# Side-chain swaps in a minibinder against a DUF2190 family protein

The target was a DUF2190 family protein from a marine sediment metagenome.

Target sequence: MAKTEIKDLGSSVLVDDRDEKLIPALGDGTSKPGDLCYIDPSDGKAKGSDVGTQEFFSGIMMESKITGTETAIVAGVPCKLVVPKSGHGYRINIDDLGGTVVHGNAVKFGANAGKAVKTTNLLDPGIIGRLSLEGLNGDTVCEINWV

Starting binder: NPKLDLLEYYLDMAREYKDDGDKRDKFLFYMLKARSAIIAIRNEFLNSDSIDPAEFPDYKRLFRLFLKYRAAQ

This is the structural model for those sequences.
Amino acid sequence: MAKTEIKDLGSSVLVDDRDEKLIPALGDGTSKPGDLCYIDPSDGKAKGSDVGTQEFFSGIMMESKITGTETAIVAGVPCKLVVPKSGHGYRINIDDLGGTVVHGNAVKFGANAGKAVKTTNLLDPGIIGRLSLEGLNGDTVCEINWV
Amino acid sequence: NPKLDLLEYYLDMAREYKDDGDKRDKFLFYMLKARSAIIAIRNEFLNSDSIDPAEFPDYKRLFRLFLKYRAAQ
């Protein structure tokens, strides 16, 4: 069965109907729903995390009830981050998946702020989750189970 | 906050050994301790019943110490 590239979150960051912890933040004008973010305490804004800021990662930016799933949250506008829990499912933004993958490959923080990258080294200590859906080269959104 | 004091100590020790080739293993030891402490303290803030971590002085101190950690790498 042919599958098209996945370029948007669809309807939600949350995959399952589970208890999730949400924390408040402010948009930074760049980060959008599905981005991996930290909260900068100097201004309270959620800013994209990369490999250099991964130890301060705070959560995944949630969709806006007003602007939906695909629009960056305007700087200073309130938003929520979900603090991911081990074993829970999330839809997150990824740099180009970089090849067709089957269920079970892993993702980690990458060089581009807010975006995960695929890894084939399953012993990488930076792994944040495993793909729970089949992915294609060109996907910029993936579904993962958090580690 | 004793956990932030300990994190600062780990970073100070790492800085003492950073450029000493004979003490490279001690530098790496203290950097790993600092990294683990940052993650543990961050998780305490993220999982607390308090609503907004950015409002707490200790969260701001954690971020400053995290920036020292990044600079030392």

All structures and binding effects described here were computed rather than measured.

## 1. E55Q

The predicted binding outlook for E55Q was neutral. Binder loop residue 55 made no lasting target contact as glutamate or glutamine, which probably explains why its charge mattered little. Binder Tyr59 gained a hydrogen bond to target Ser58 without evident benefit. The starting sequence remained the working design.

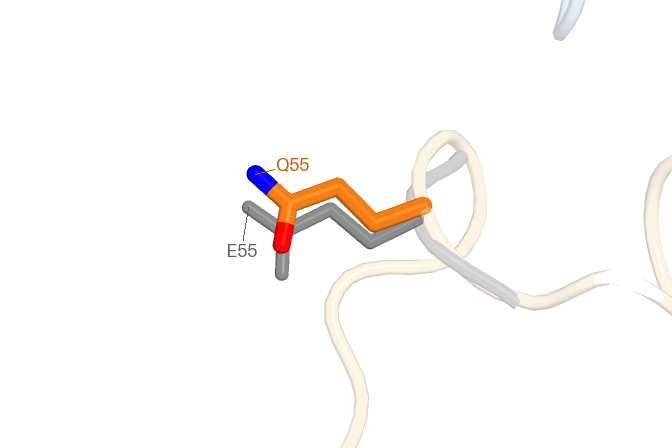
The E55Q swap, with the old side chain gray and the new one orange; target residues, blue in close-ups, are too distant to appear. Only one of the repeated predictions is pictured each time, with dashes for its possible hydrogen bonds; the text goes by what most predictions agree on, which may be fewer bonds.

## 2. M13K+I51G

Against the working design, M13K+I51G was predicted to bind better. Binder position 13, in helix 1, had no steady target contact in either form, while loop Gly51 only grazed target Ile23 and Pro24, as isoleucine had. Binder Tyr59 again gained its bond to target Ser58, but the neutral mutant had that too, so the contacts left the gain unexplained. Both swaps were carried forward.

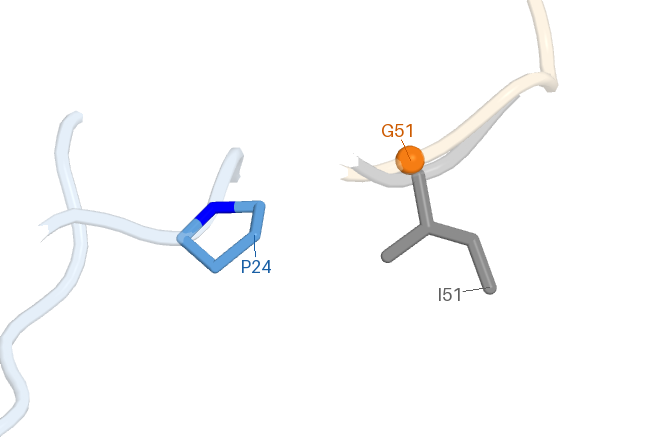
The I51G swap beside target Pro24.

## 3. D52G+L62T

The D52G+L62T variant was modelled as a far weaker binder than the working design. Binder loop Asp52 had rested against target Pro24, which glycine scarcely reached. In helix 3, binder Thr62 still met target Phe56, but offered the ring a smaller, more polar surface than leucine.

Binder Leu46 gained a backbone hydrogen bond to target Lys21, while binder Ile38 and Tyr59 lost their respective contacts with target Glu55 and Ser58. Poorer packing from either swap could have been responsible, and neither was kept.

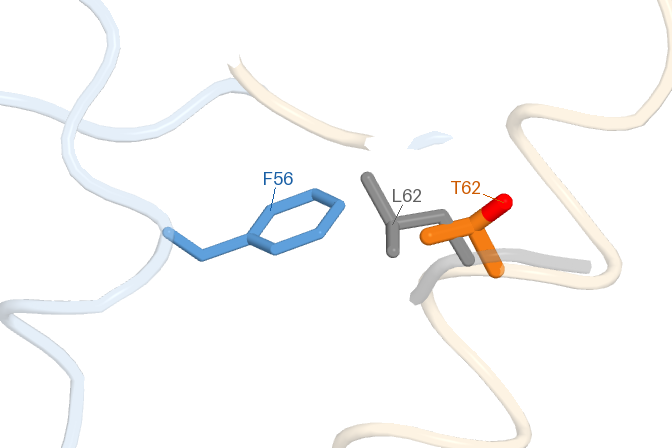
The L62T swap beside target Phe56.

## 4. I39M+F63L

The I39M+F63L mutant was expected to bind far less avidly than the working design. Binder Ile39, in helix 2, had lain against target Glu55, and binder Phe63, in helix 3, against target Tyr38, Pro41 and Phe56. The mutant could not be placed reliably, leaving its contacts unknown. Leucine may have been a poor substitute for an aromatic face among those rings, although the effect of methionine could not be separated. Both swaps were dropped.

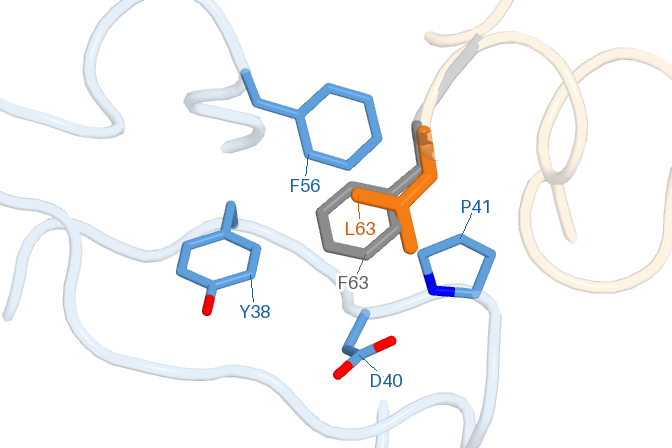
The F63L swap with target Tyr38, Asp40, Pro41 and Phe56.

## 5. D49S+R70P

For D49S+R70P, the computed outlook was strongly negative. Binder loop Asp49 had only brushed target Lys21, whereas binder Arg70 had leaned on target Gly52. No dependable complex emerged, and the pair was discarded. Proline lacks the amide hydrogen that helical bonding uses and may have disturbed helix 3, though it was not tested alone.

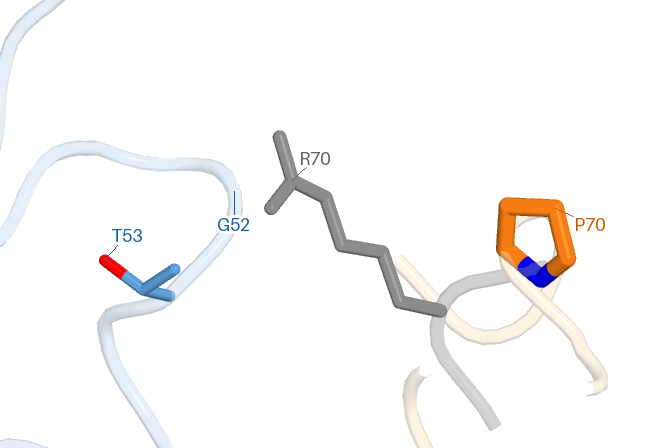
The R70P swap near target Gly52 and Thr53.

## 6. R42I

Compared with the working design, R42I came out far worse in prediction. From helix 2, binder Arg42 had hydrogen-bonded to the backbone of target Gln54, Glu55 and Phe57 while lying against target Glu55 and Phe56. Arginine's long side chain ends in hydrogen-bond donors well suited to backbone carbonyls, and isoleucine's has none. That loss plausibly explains why this swap alone left the binding mode uncertain. Arginine stayed.

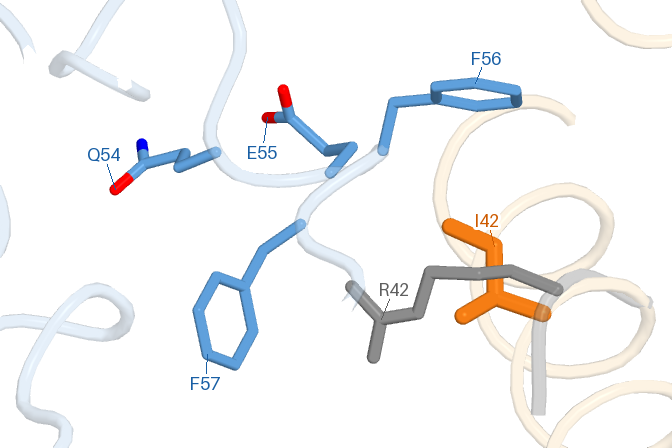
The R42I swap, overlaid on the earlier pose, with target Gln54, Glu55, Phe56 and Phe57.

## 7. S48A+Y69L

The S48A+Y69L variant was predicted to be a weaker binder than the working design. Binder loop residue 48 kept its hydrogen bond to target Lys21, since the bond came from its backbone and needed no serine hydroxyl. In helix 3, however, binder Leu69 lost the contact tyrosine had made with target Glu55. Its shorter reach seemed the likelier cause, but the swaps were not separated. Neither was retained.

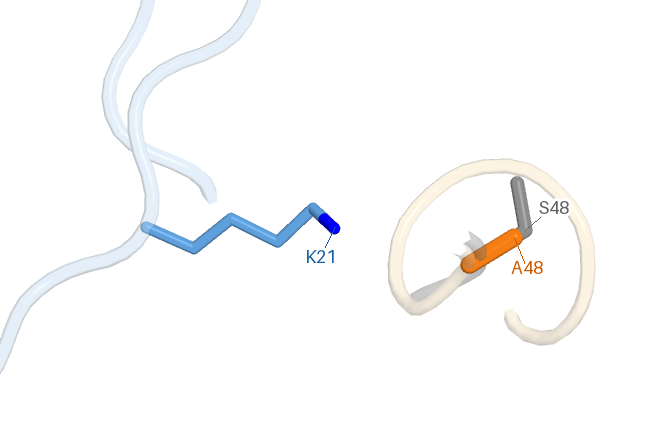
The S48A swap beside target Lys21.

## 8. L46D+F63G

The L46D+F63G mutant was expected to hold the target far less tightly than the working design. Binder Leu46, in helix 2, had nestled against target Ser58 and Val83, a partly nonpolar site where a charge would probably be costly. Glycine at binder position 63 removed the ring that had met target Tyr38, Pro41 and Phe56, and may also have loosened the helix. Either change could explain the lack of a credible docked arrangement, and both were set aside.

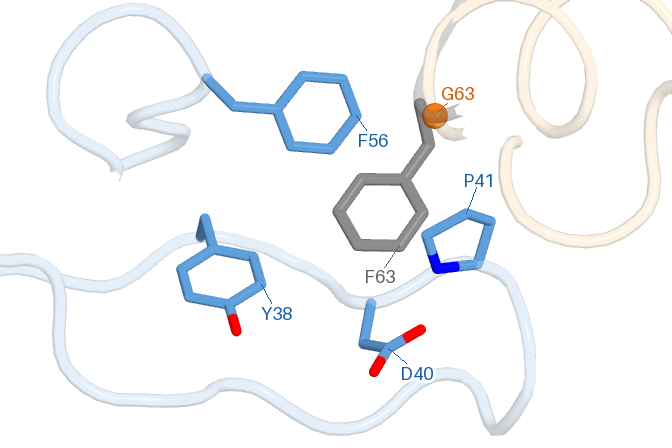
The F63G swap, overlaid on the earlier pose, with target Tyr38, Asp40, Pro41 and Phe56.

## 9. N47A+F66Y

The modelled outlook for N47A+F66Y was negative. Binder residue 47, in helix 2, skimmed target Lys21 before and after. In helix 3, binder Tyr66 preserved phenylalanine's packing against target Thr53, Glu55 and Phe56, and added hydrogen bonds to target Glu55 and the Gly52 backbone.

These contacts did not explain the decline. The new bonds may have failed to repay the cost of stripping water from the hydroxyl, or alanine may have contributed. The working design stood.

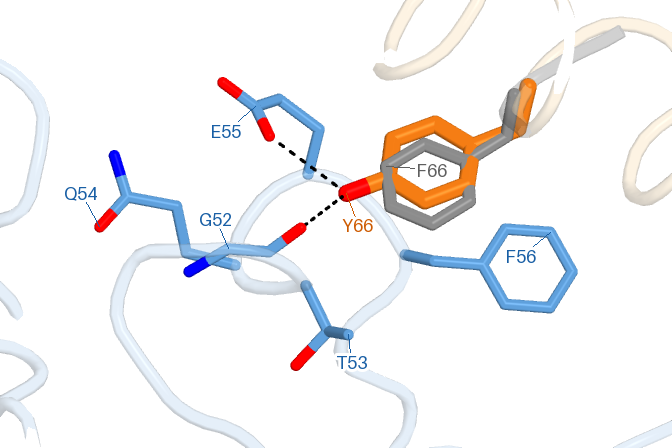
The F66Y swap with target Gly52, Thr53, Gln54, Glu55 and Phe56.

## 10. R35H+R42Y

Set against the working design, R35H+R42Y was computed to be far worse. Binder Arg35, in helix 2, had formed a salt bridge with target Glu55, which the shorter, mostly neutral histidine was unlikely to sustain. Tyrosine at binder position 42 probably could not reproduce arginine's bonds to the target backbone. The mutant had no well-defined placement and was rejected.

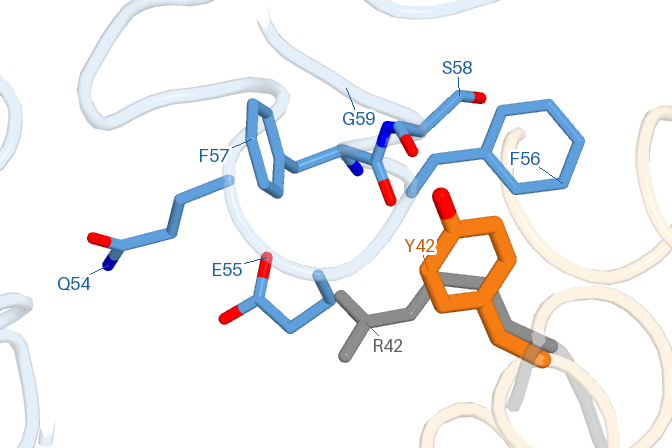
The R42Y swap, overlaid on the earlier pose, with target Gln54 through Gly59.

## 11. R42W

The R42W variant was predicted to be a much weaker binder than the working design, again without a trustworthy bound structure. Tryptophan offered bulk and a ring NH, yet fared poorly, as isoleucine had. This suggested that the target backbone from Gln54 to Phe57 favored arginine's charge and donor geometry over hydrophobic filling. Binder Arg42 was retained.

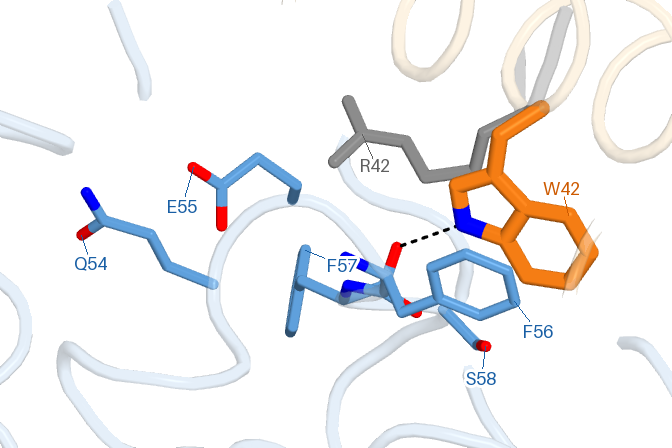
The R42W swap with target Gln54 through Ser58.

## 12. Y9N+F63Y

The Y9N+F63Y mutant was expected to bind more avidly than the working design. Binder position 9, in helix 1, had no persistent target contact either way. Binder Tyr63 stayed against target Pro41 and Phe56 but no longer against target Tyr38, and formed no new hydrogen bond to the target.

Alongside the leucine and glycine mutants, this fitted a preference for an aromatic ring here. The contacts did not account for the improvement, however, and neither swap could be credited alone. Both entered the working design.

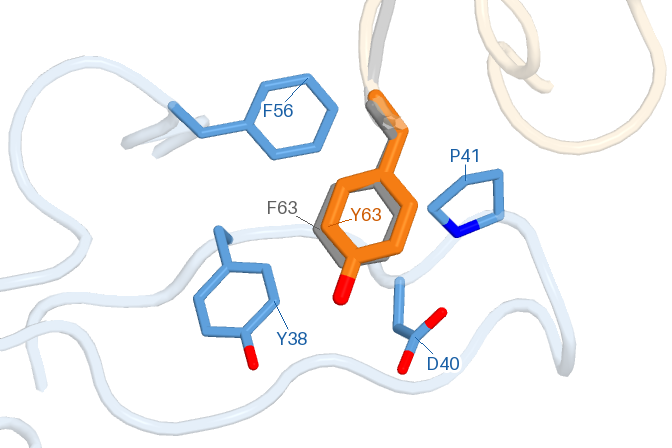
The F63Y swap with target Tyr38, Asp40, Pro41 and Phe56.

## 13. P53S

The predicted outlook for P53S was sharply negative. Binder loop Pro53 had sat against target Ile39, whereas serine made no sustained contact. Binder Tyr59 also lost its packing against target Ile39 and its bond to target Ser58, and binder Arg70 lost a hydrogen bond to the backbone of target Gly52. A small polar residue apparently suited this nonpolar spot poorly, with effects reaching helix 3. The swap was dropped.

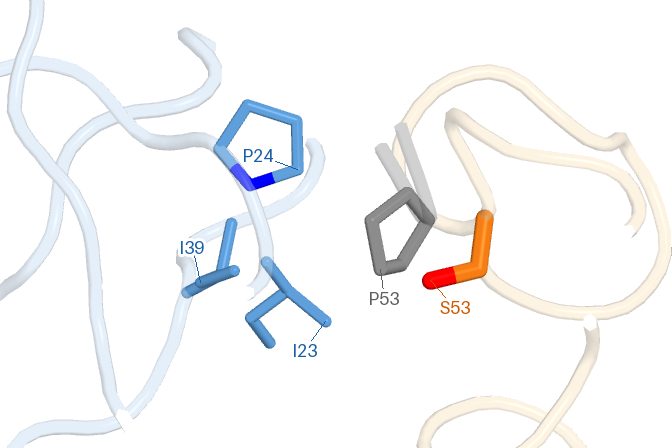
The P53S swap near target Ile23, Pro24 and Ile39.

## 14. Y59I

Relative to the working design, Y59I gave far worse predicted binding. Binder Tyr59, in helix 3, had combined packing against target Ile39, Pro41 and Phe56 with hydrogen bonds to target Ser58 and the Ile39 backbone. Isoleucine kept only the contacts with target Pro41 and Phe56, and the binder shifted. Tyrosine's reach and hydroxyl probably helped position the helix, and it was kept.

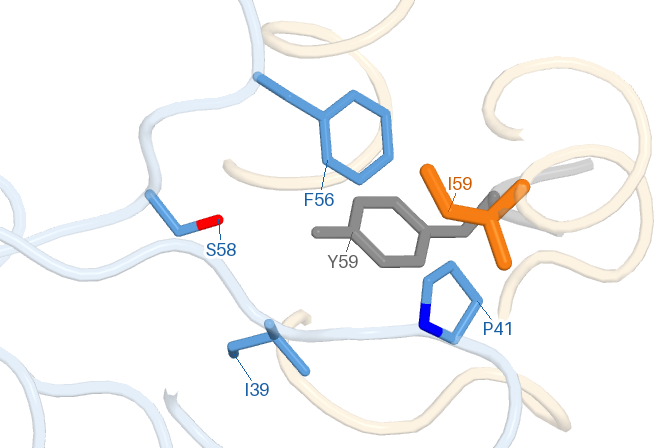
The Y59I swap with target Ile39, Pro41, Phe56 and Ser58.

## 15. R35S+N47D

The R35S+N47D variant was modelled as a weaker binder than the working design. Binder Ser35 hardly reached target Glu55, forfeiting the salt bridge, and binder Arg70 let go of target Gly52. New hydrogen bonds, from the binder's Asp47 backbone to target Lys21 and from binder Tyr69 to target Glu55, seemingly did not compensate. The missing charge pair was a plausible cause, though not isolated. Neither swap was adopted.

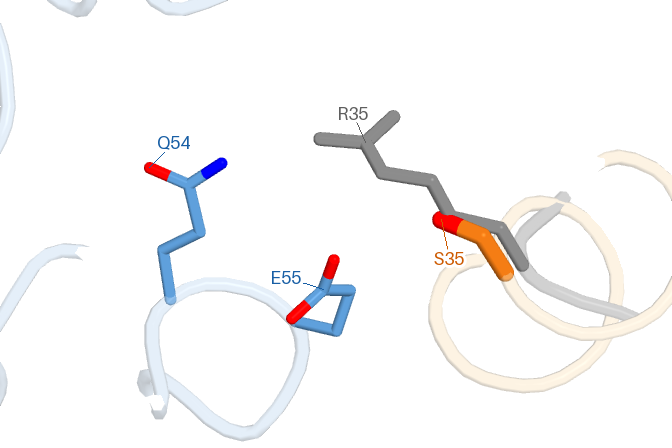
The R35S swap beside target Gln54 and Glu55.

## 16. P53L

The P53L mutant was expected to bind more tightly than the working design. Binder Leu53 touched target Ile23 and Ile39 only lightly, but neighboring binder Ala54 settled against target Pro41. Binder Tyr59 lost its bond to target Ser58, which thus appeared dispensable. Leucine may have relaxed the loop while preserving the nonpolar character that serine lacked. The swap was carried forward.

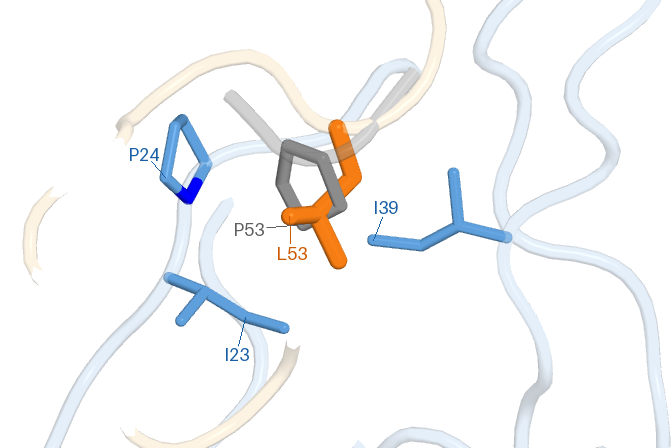
The P53L swap near target Ile23, Pro24 and Ile39.

## The final design and what the target favors

The best design overall carried Y9N+M13K+I51G+P53L+F63Y. It was predicted to bind far better than the start, with a confidently modelled interface.

Final binder: NPKLDLLENYLDKAREYKDDGDKRDKFLFYMLKARSAIIAIRNEFLNSDSGDLAEFPDYKRLYRLFLKYRAAQ

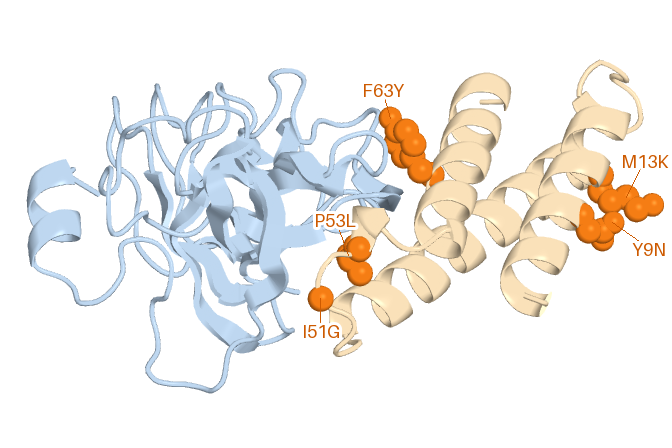
The whole final complex, with the target pale blue, the binder pale orange and side chains that differ from the start as orange spheres.

The predictions favored a binder that gripped target Glu55 and Phe56 with helices 2 and 3. Single swaps gave the clearest support to binder Arg42, which bonded to the target backbone, and binder Tyr59, which combined ring packing with hydrogen bonding. They also favored a nonpolar residue at binder loop position 53, with leucine ahead of proline.

Paired swaps pointed more tentatively to binder Arg35 opposite target Glu55, aliphatic side chains at binder positions 39, 46 and 62, and an aromatic face formed by binder Tyr63, Phe66 and Tyr69.

The predictions argued against replacing binder Arg42, shrinking the helical packing residues, or putting glycine or proline into helix 3. Extra hydrogen bonds were an unreliable guide, since several mutants gained them and still lost predicted affinity.